The target was a DUF721 domain-containing protein from Candidatus Moranbacteria, and the sequence used may represent just one of its domains. Its binding site lay mainly on two helical stretches and the loops beside them, a surface that mixed charged and hydrophobic side chains.

Target sequence: MKSLRDLLNKKNVGKAAEADAKTIESVFFDVLGKELKNVERSDVREVKVKDKKILVRTIHPAVASEIWRKREKIKNKINEELGKETVEVIKAK

The binder was an antibody Fv, numbered here sequentially along each chain.

Starting design: VH: EVQLQQSGAELVKPGASVKLSCTSSGFTSTNNFTQWVKQRPEEGLEWIGRINLLSRKTKYDPKFQGKATITVDTSSNTAYLQLNSLTSEDTALYYCTRLPFGDSAWVEYWGQGTLVTVSA VL: DIQMTQSPASLSASVGETVTITCRASGNLFNPLSWFQQKQGKSPQLLVYSASKLADGVPSRFSGSGSGTQYSLKINSLQPEDFGTYYCQHNDVFESTFGGGTKLEIK

Predicted starting complex, target first:
Amino acid sequence: MKSLRDLLNKKNVGKAAEADAKTIESVFFDVLGKELKNVERSDVREVKVKDKKILVRTIHPAVASEIWRKREKIKNKINEELGKETVEVIKAK
Amino acid sequence: EVQLQQSGAELVKPGASVKLSCTSSGFTSTNNFTQWVKQRPEEGLEWIGRINLLSRKTKYDPKFQGKATITVDTSSNTAYLQLNSLTSEDTALYYCTRLPFGDSAWVEYWGQGTLVTVSA
Amino acid sequence: DIQMTQSPASLSASVGETVTITCRASGNLFNPLSWFQQKQGKSPQLLVYSASKLADGVPSRFSGSGSGTQYSLKINSLQPEDFGTYYCQHNDVFESTFGGGTKLEIK
């Protein structure tokens, strides 16, 4: 049986994760704008951040391909700004 | 609910230094940065810089490099702004803020401001 | 580094009038800018984010528009509570800059 501390921690995890995920998402877009001059913000349909992974859904395979090609540079810049090992993987589709 | 509580007004002499504080409570989920903004009397807002609360990485507007130093004490959720070599041009209201980035959902937080008066 | 040029610096208008404030960036903005209102003696308050989205509780007489380097804030049918100072802001992880402000006064 889980302890009371574990149950309370479960209740609070959503707040911290949502704060970190929205910050990572915001920085991801800032880096996209700097690194990918042919990609517009509206070309990105959805960004999900979970477990140090960024999953990007785009409006077109060409956009996903551009993000994929630059994924390591994008990741490195995010980690420069937010701290080492904030993001480990970027996937685009 | 989130609050940014700033330290009280300061009256200081030219050439001195001052250290302002900004304590956050009720943690927001919208970003991990505390930012500092200057407003001289009857003048506009100037961004000074910011600090990432976890990594302690800072960025400054070039006009404030050497003038301002931003630090954080994570155990107390307190960010600090130190201003050096004060002159009459440093007389201003100083805000700490947490502002949203990009087009994410919006909760903004501003401290109440700390008045620094530099007087001979 | 991005510079923001906001105009006009001051504006006199009567209740019921429509006014437009503009902000020009020195380079294209990927992330759209925000607009703030500051009433005397108070902290700034967010009006518009993402160039055109109204913050919660902001009346529909406020509208923002623009992209790239040119942005505008329009206030239709001014009300007494609308007088104050308005700022645009570009803000991203790399830098942040406020416009110089527009003081909106009663004519």

Structures and outcomes alike were computed: a score for the predicted interface, rather than an experiment, settled each comparison. Every candidate was made from, and judged against, the best design so far, called the template.

## Candidate 1

The heavy-chain edits were serine 29 to phenylalanine and phenylalanine 33 to tyrosine. Ser29 had grazed target Ala19, and Phe33 had packed against target Leu82. The candidate was inferior by the score.

In a shifted pose, Phe29 found no lasting contact, while Tyr33 and heavy-chain Asn52 hydrogen-bonded to target Glu81. Trading hydrophobic packing for a polar contact may have been costly, though neither edit was tested alone.

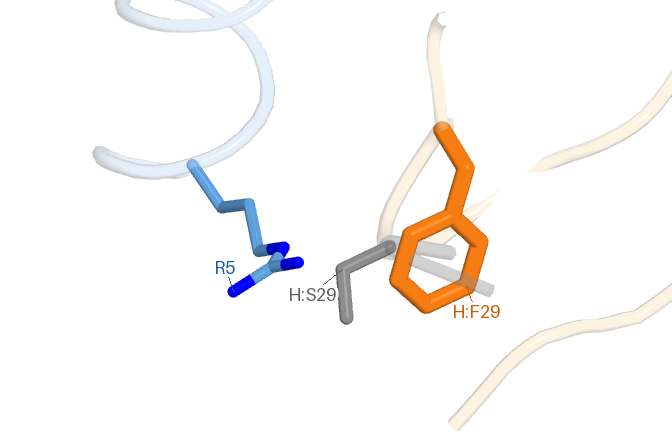
Heavy-chain serine 29 to phenylalanine near target Arg5, with the old binder laid onto the new pose (old side chain gray, new orange, target blue). These views use one predicted model apiece and draw its polar contacts as dashes; the text follows the consensus of the predictions, so the two can differ.

## Candidate 2

Light-chain phenylalanine 94 to tyrosine added a hydroxyl to a ring that had rested against target Asp30, Val31, Lys34 and Glu81. By the score, the two designs were about level, and the template stayed.

The pose moved, and Tyr94 exchanged Glu81 for target Lys77 while keeping the other partners. Heavy-chain Lys57 gained a salt bridge to target Glu80. The ring apparently did much the same job with or without the hydroxyl.

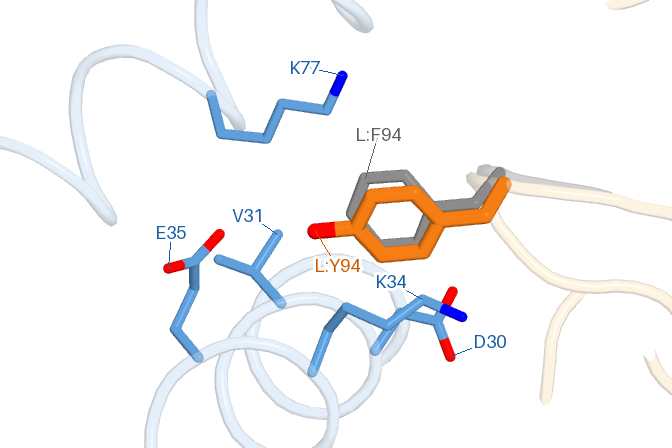
Light-chain phenylalanine 94 to tyrosine, overlaid on the new pose, with target Asp30, Val31, Lys34, Glu35 and Lys77.

## Candidate 3

Two heavy-chain edits came together: phenylalanine 27 to aspartate and asparagine 31 to tyrosine. Phe27 had made no stable contact, and Asn31 had only brushed target Thr23. The score rated the pair inferior.

The complex could not be placed reliably, so contacts offered no explanation. Position 27 often helps support the first heavy-chain binding loop, which a charge might have unsettled.

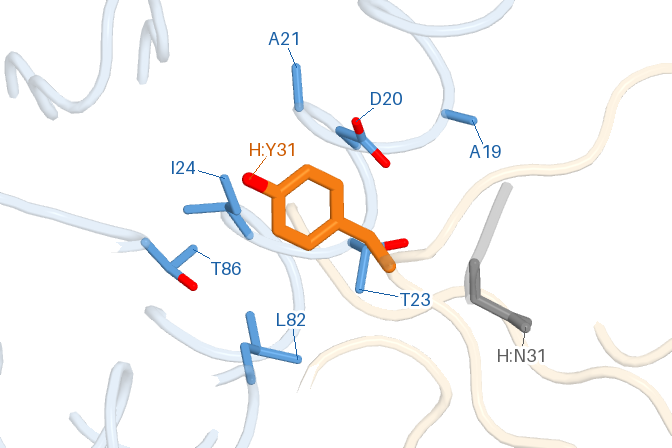
Heavy-chain asparagine 31 to tyrosine, laid onto the earlier pose, near target Ala19, Asp20, Thr23 and Leu82.

## Candidate 4

Heavy-chain asparagine 31 to leucine was combined with heavy-chain serine 104 to arginine. Both old residues had made only glancing contact, Asn31 with target Thr23 and Ser104 with target Lys22 and Ser26. The score was essentially unchanged, and neither edit was kept.

With the binder repositioned, Leu31 packed on target Ala19 and Arg104 formed a salt bridge with target Asp20. These pairings were chemically sensible, but exposed salt bridges often yield little because both charges must shed water.

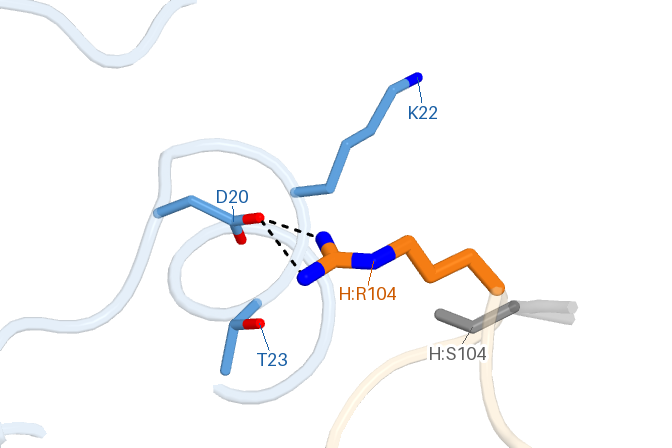
Heavy-chain serine 104 to arginine, overlaid on the new pose, with target Asp20, Lys22 and Thr23.

## Candidate 5

The edits were heavy-chain glycine 102 to histidine and light-chain phenylalanine 30 to tryptophan. Gly102 had lacked a regular partner, whereas Phe30 had lain against target Phe29, Leu32, Gly33, Glu40 and Arg41. This candidate proved superior by the score and became the template.

Trp30 kept those neighbors, reached target Val39 and added a backbone hydrogen bond with target Arg41. His102 packed on target Lys22, and heavy-chain Asn31 now engaged target Thr23 and the Asp20 backbone. The larger ring plausibly covered the hydrophobic patch better, although the credit could not be divided between the edits.

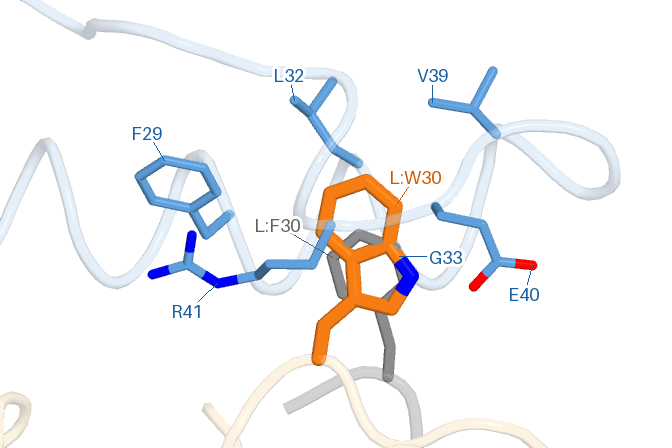
Light-chain phenylalanine 30 to tryptophan among target Phe29, Leu32, Gly33, Val39, Glu40 and Arg41.

## Candidate 6

Heavy-chain asparagine 31 to proline accompanied light-chain tryptophan 30 to tyrosine. Asn31 had hydrogen-bonded to target Thr23 and the backbone of target Glu18 and Asp20, while Trp30 had covered the patch around target Phe29. The result was inferior by the score.

The pose shifted and Pro31, which cannot donate hydrogen bonds, lost touch with the target. Tyr30 gave up Val39 and the bond to Arg41. Either loss could have accounted for the decline.

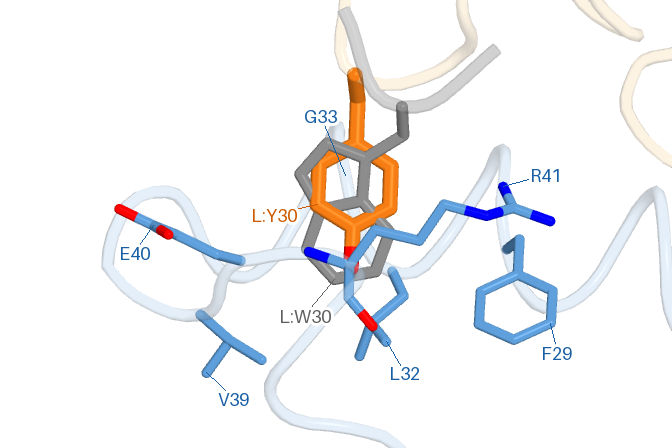
Light-chain tryptophan 30 to tyrosine beside target Phe29, Leu32, Gly33, Val39, Glu40 and Arg41.

## Candidate 7

The heavy chain received asparagine 31 to methionine and leucine 54 to isoleucine. Asn31 had held the hydrogen bonds just described, and Leu54 had packed against target Ala17, Glu18, Ala19 and Leu82. By the score, the candidate was inferior.

In the altered pose, Met31 made no persistent contact and Ile54 retained only Leu82. Both had let go of the target loop around Glu18, probably because methionine lacks the amide and isoleucine branches closer to the backbone.

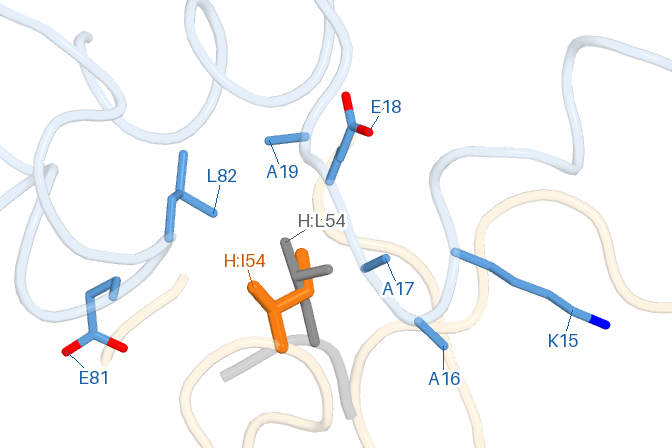
Heavy-chain leucine 54 to isoleucine, with target Lys15 through Ala19, Glu81 and Leu82.

## Candidate 8

Next came heavy-chain threonine 28 to glutamate and threonine 30 to histidine. Thr28 had stayed clear of the target, and Thr30 had skimmed target Ala17. The score showed no real difference, so the template stood.

Glu28 remained unengaged and His30 just reached target Ala16. Both seemed too peripheral in this template to add much.

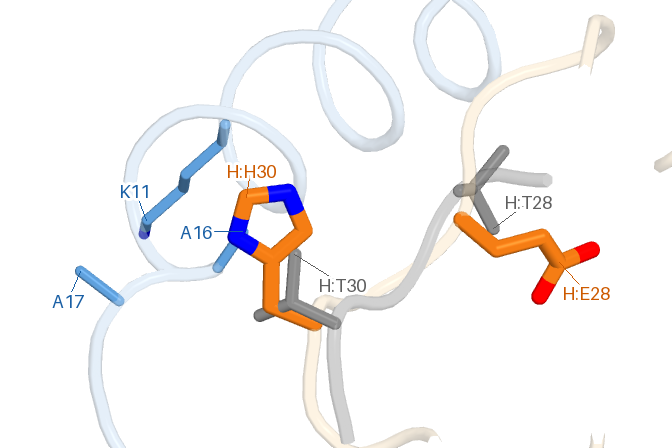
Heavy-chain threonine 28 to glutamate and threonine 30 to histidine near target Lys11, Ala16 and Ala17.

## Candidate 9

Heavy-chain asparagine 52 to lysine was paired with heavy-chain serine 55 to asparagine. Each original residue had hydrogen-bonded to the backbone of target Glu81. The pair was far inferior by the score.

Lys52 preserved its bond, but Asn55 disengaged and the pose changed. Heavy-chain Asn31 lost the target Asp20 backbone, and heavy-chain Leu54 lost target Glu18. Short polar side chains may have been needed to seat this loop closely.

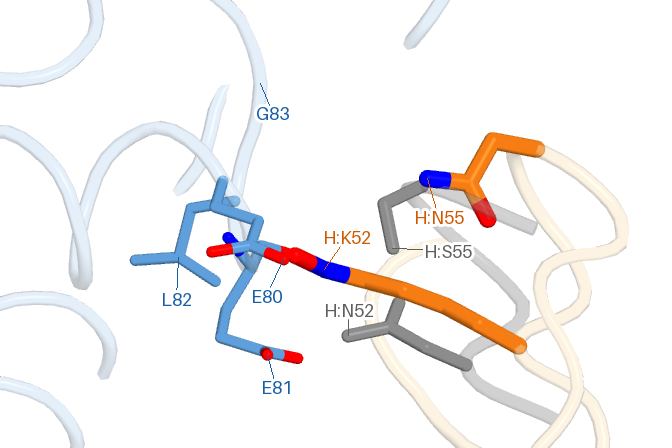
Heavy-chain asparagine 52 to lysine and serine 55 to asparagine beside target Glu80, Glu81, Leu82 and Gly83.

## Candidate 10

The light-chain edits were aspartate 92 to glutamate and valine 93 to threonine. Asp92 had touched target Asp30; Val93 had packed on target Val27, Asp30 and Glu81, with a backbone hydrogen bond to Asp30. The score placed this candidate as far inferior.

Glu92 brought its negative charge close to Asp30, and Thr93 swapped packing on that residue for another hydrogen bond. The pose shifted, breaking hydrogen bonds from heavy-chain Asn31 and Asn52. Charge repulsion and a polar group beside Val27 were both plausible causes.

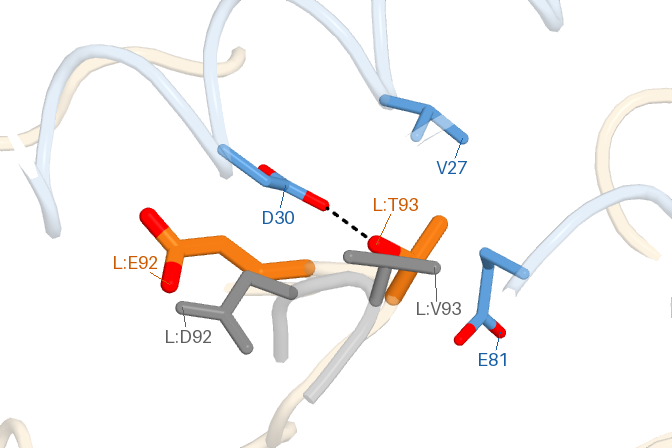
Light-chain aspartate 92 to glutamate and valine 93 to threonine with target Val27, Asp30 and Glu81.

## Candidate 11

In the third heavy-chain binding loop, the edits were phenylalanine 101 to asparagine and histidine 102 to tyrosine. Phe101 had packed on target Thr23 and Leu82 and made a backbone hydrogen bond with target Ser26; His102 had leaned on target Lys22. The outcome was inferior by the score.

Asn101 held no steady contact, and Tyr102 only grazed the helix. Light-chain Glu95 gained a salt bridge to target Lys34, but heavy-chain Asn31 and Leu54 lost contacts. Reduced packing against the helix was a likely cause.

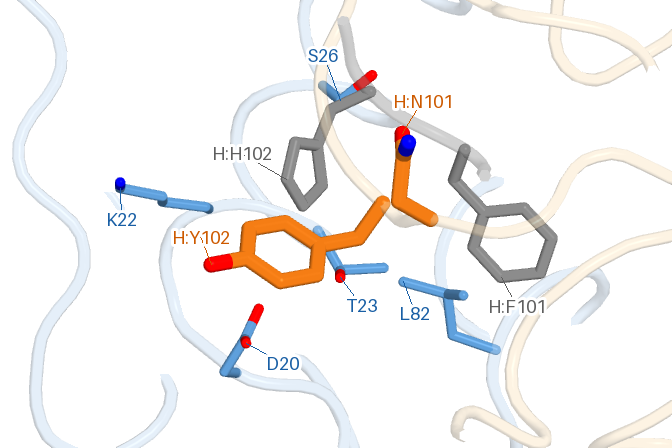
Heavy-chain phenylalanine 101 to asparagine and histidine 102 to tyrosine near target Asp20, Lys22, Thr23, Ser26 and Leu82.

## Candidate 12

The same heavy-chain loop received phenylalanine 101 to leucine and aspartate 103 to glycine. Phe101 had contacted target Thr23, Ser26 and Leu82. Asp103, salt-bridged to target Arg41 in the starting design, had no stable partner in this template. Superior by the score, the candidate became the new template.

Leu101 packed on Thr23 alone, and the Gly103 backbone hydrogen-bonded to Ser26. Leucine preserved a hydrophobic contact that asparagine had not, while glycine may have let the loop approach the helix without an unpaired charge. Their separate contributions remained unknown.

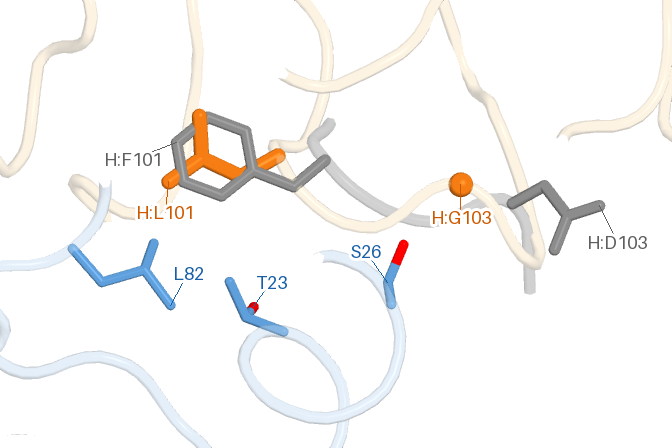
Heavy-chain phenylalanine 101 to leucine and aspartate 103 to glycine with target Thr23, Ser26 and Leu82.

## Candidate 13

The sole edit was heavy-chain threonine 30 to serine. In this template, Thr30 had hydrogen-bonded to the backbone of target Ala16. The candidate came out far inferior by the score.

Ser30 lost that contact, heavy-chain Asn31 lost its bonds to the target Glu18 and Asp20 backbone, and heavy-chain Leu54 slipped off Glu18. Since serine retains the hydroxyl and histidine had been tolerated earlier, some bulk here may have helped hold the neighboring contacts in place.

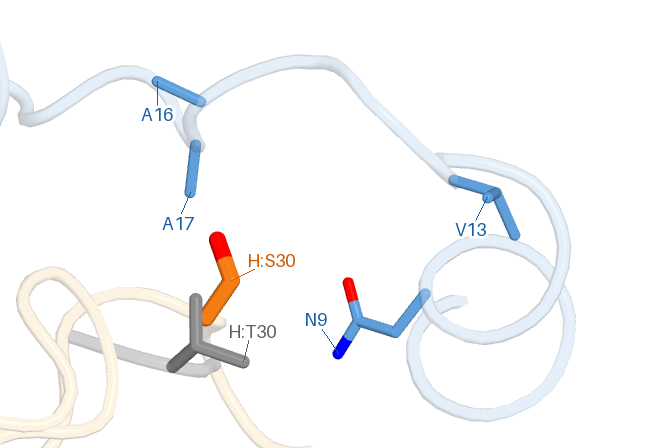
Heavy-chain threonine 30 to serine near target Asn9, Val13, Ala16 and Ala17.

## Candidate 14

Heavy-chain leucine 54 to arginine was tried with light-chain valine 93 to isoleucine. Leu54 had spanned target Ala17, Glu18, Ala19 and Leu82, and Val93 had contacted target Val27, Asp30 and Glu81. By the score, this was far inferior to the template.

Ile93 reproduced the valine's contacts. Arg54 kept Leu82 and hydrogen-bonded to the Ala17 backbone, but no longer packed on that loop, and heavy-chain Asn31 lost bonds to target Asp20 and Thr23. Suspicion therefore fell mainly on the arginine, without proof.

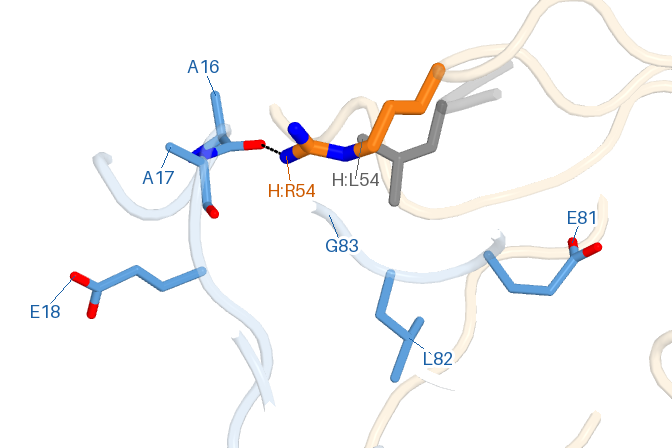
Heavy-chain leucine 54 to arginine, overlaid on the new pose, with target Ala16, Ala17, Glu18, Glu81 and Leu82.

## Candidate 15

Light-chain asparagine 31 to arginine replaced a residue that had hydrogen-bonded to target Asp30. The score judged the edit superior, and it entered the template.

Arg31 both packed against Asp30 and formed a salt bridge with it. Light-chain Asp92 now lay near the same target carboxylate, so the positive charge probably also eased the repulsion between the two acids.

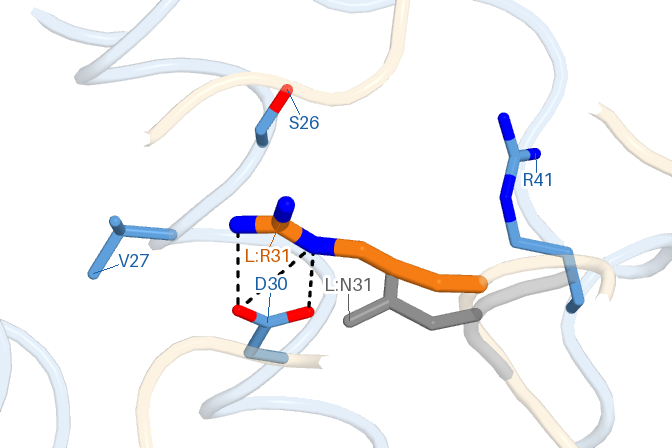
Light-chain asparagine 31 to arginine with target Ser26, Val27, Asp30 and Arg41.

## Candidate 16

Light-chain aspartate 92 to phenylalanine removed a negative charge from a residue that had pressed against target Asp30. The candidate was inferior by the score.

Phe92 still packed on Asp30, but heavy-chain Lys57 lost its salt bridge to target Glu81. The local contacts did not explain the result. Given that the glutamate variant had also fared poorly, aspartate's compact size may have suited the loop.

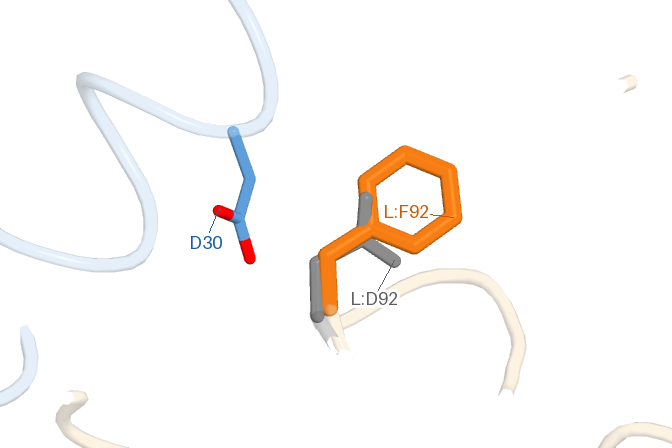
Light-chain aspartate 92 to phenylalanine beside target Asp30.

## Candidate 17

Light-chain phenylalanine 94 to leucine altered the residue lying across target Asp30, Val31, Lys34 and Glu81. The score found it inferior.

Leu94 reached only Lys34. With tyrosine tolerated earlier, the position appeared to need the breadth of an aromatic ring, beyond hydrophobicity alone.

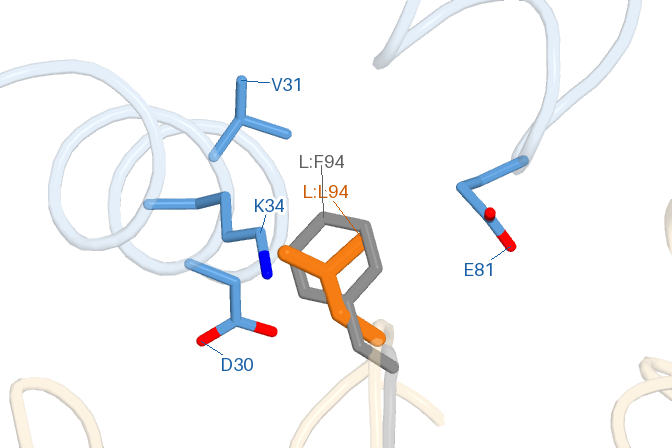
Light-chain phenylalanine 94 to leucine with target Asp30, Val31, Lys34 and Glu81.

## The design and its target

Candidate 15 was the best overall, far superior to the start by the score and with a confidently predicted interface. It carried heavy-chain Leu101, His102 and Gly103, together with light-chain Trp30 and Arg31.

Final design: VH: EVQLQQSGAELVKPGASVKLSCTSSGFTSTNNFTQWVKQRPEEGLEWIGRINLLSRKTKYDPKFQGKATITVDTSSNTAYLQLNSLTSEDTALYYCTRLPLHGSAWVEYWGQGTLVTVSA VL: DIQMTQSPASLSASVGETVTITCRASGNLWRPLSWFQQKQGKSPQLLVYSASKLADGVPSRFSGSGSGTQYSLKINSLQPEDFGTYYCQHNDVFESTFGGGTKLEIK

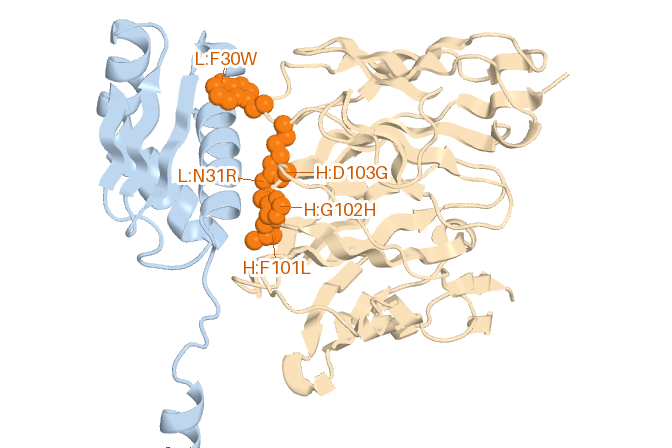
The final complex, with the target pale blue, the binder pale orange and side chains differing from the start as orange spheres.

On the light chain, the predictions favored tryptophan at 30 over the target's Phe29, Leu32 and Val39 patch, and arginine at 31 against target Asp30. They also favored retaining Asp92 despite its charge, a nonpolar residue at 93 beside target Val27, and an aromatic ring at 94 against target Val31 and Lys34.

On the heavy chain, they favored hydrophobic Leu101, His102 and flexible Gly103 along the target helix from Lys22 to Ser26. Thr30, the Asn31 amide and Leu54 held the target loop from Ala16 to Asp20. Short, polar Asn52 and Ser55 met the target Glu81 backbone, while Lys57 and Lys59 complemented the acidic Glu80 and Glu81 region.

The changes to avoid, by these predictions, were those that shrank the light-chain aromatic contacts, lengthened the short polar residues near target Glu81, or loosened the hold on the target loop around Glu18, where even a conservative edit could undo several contacts.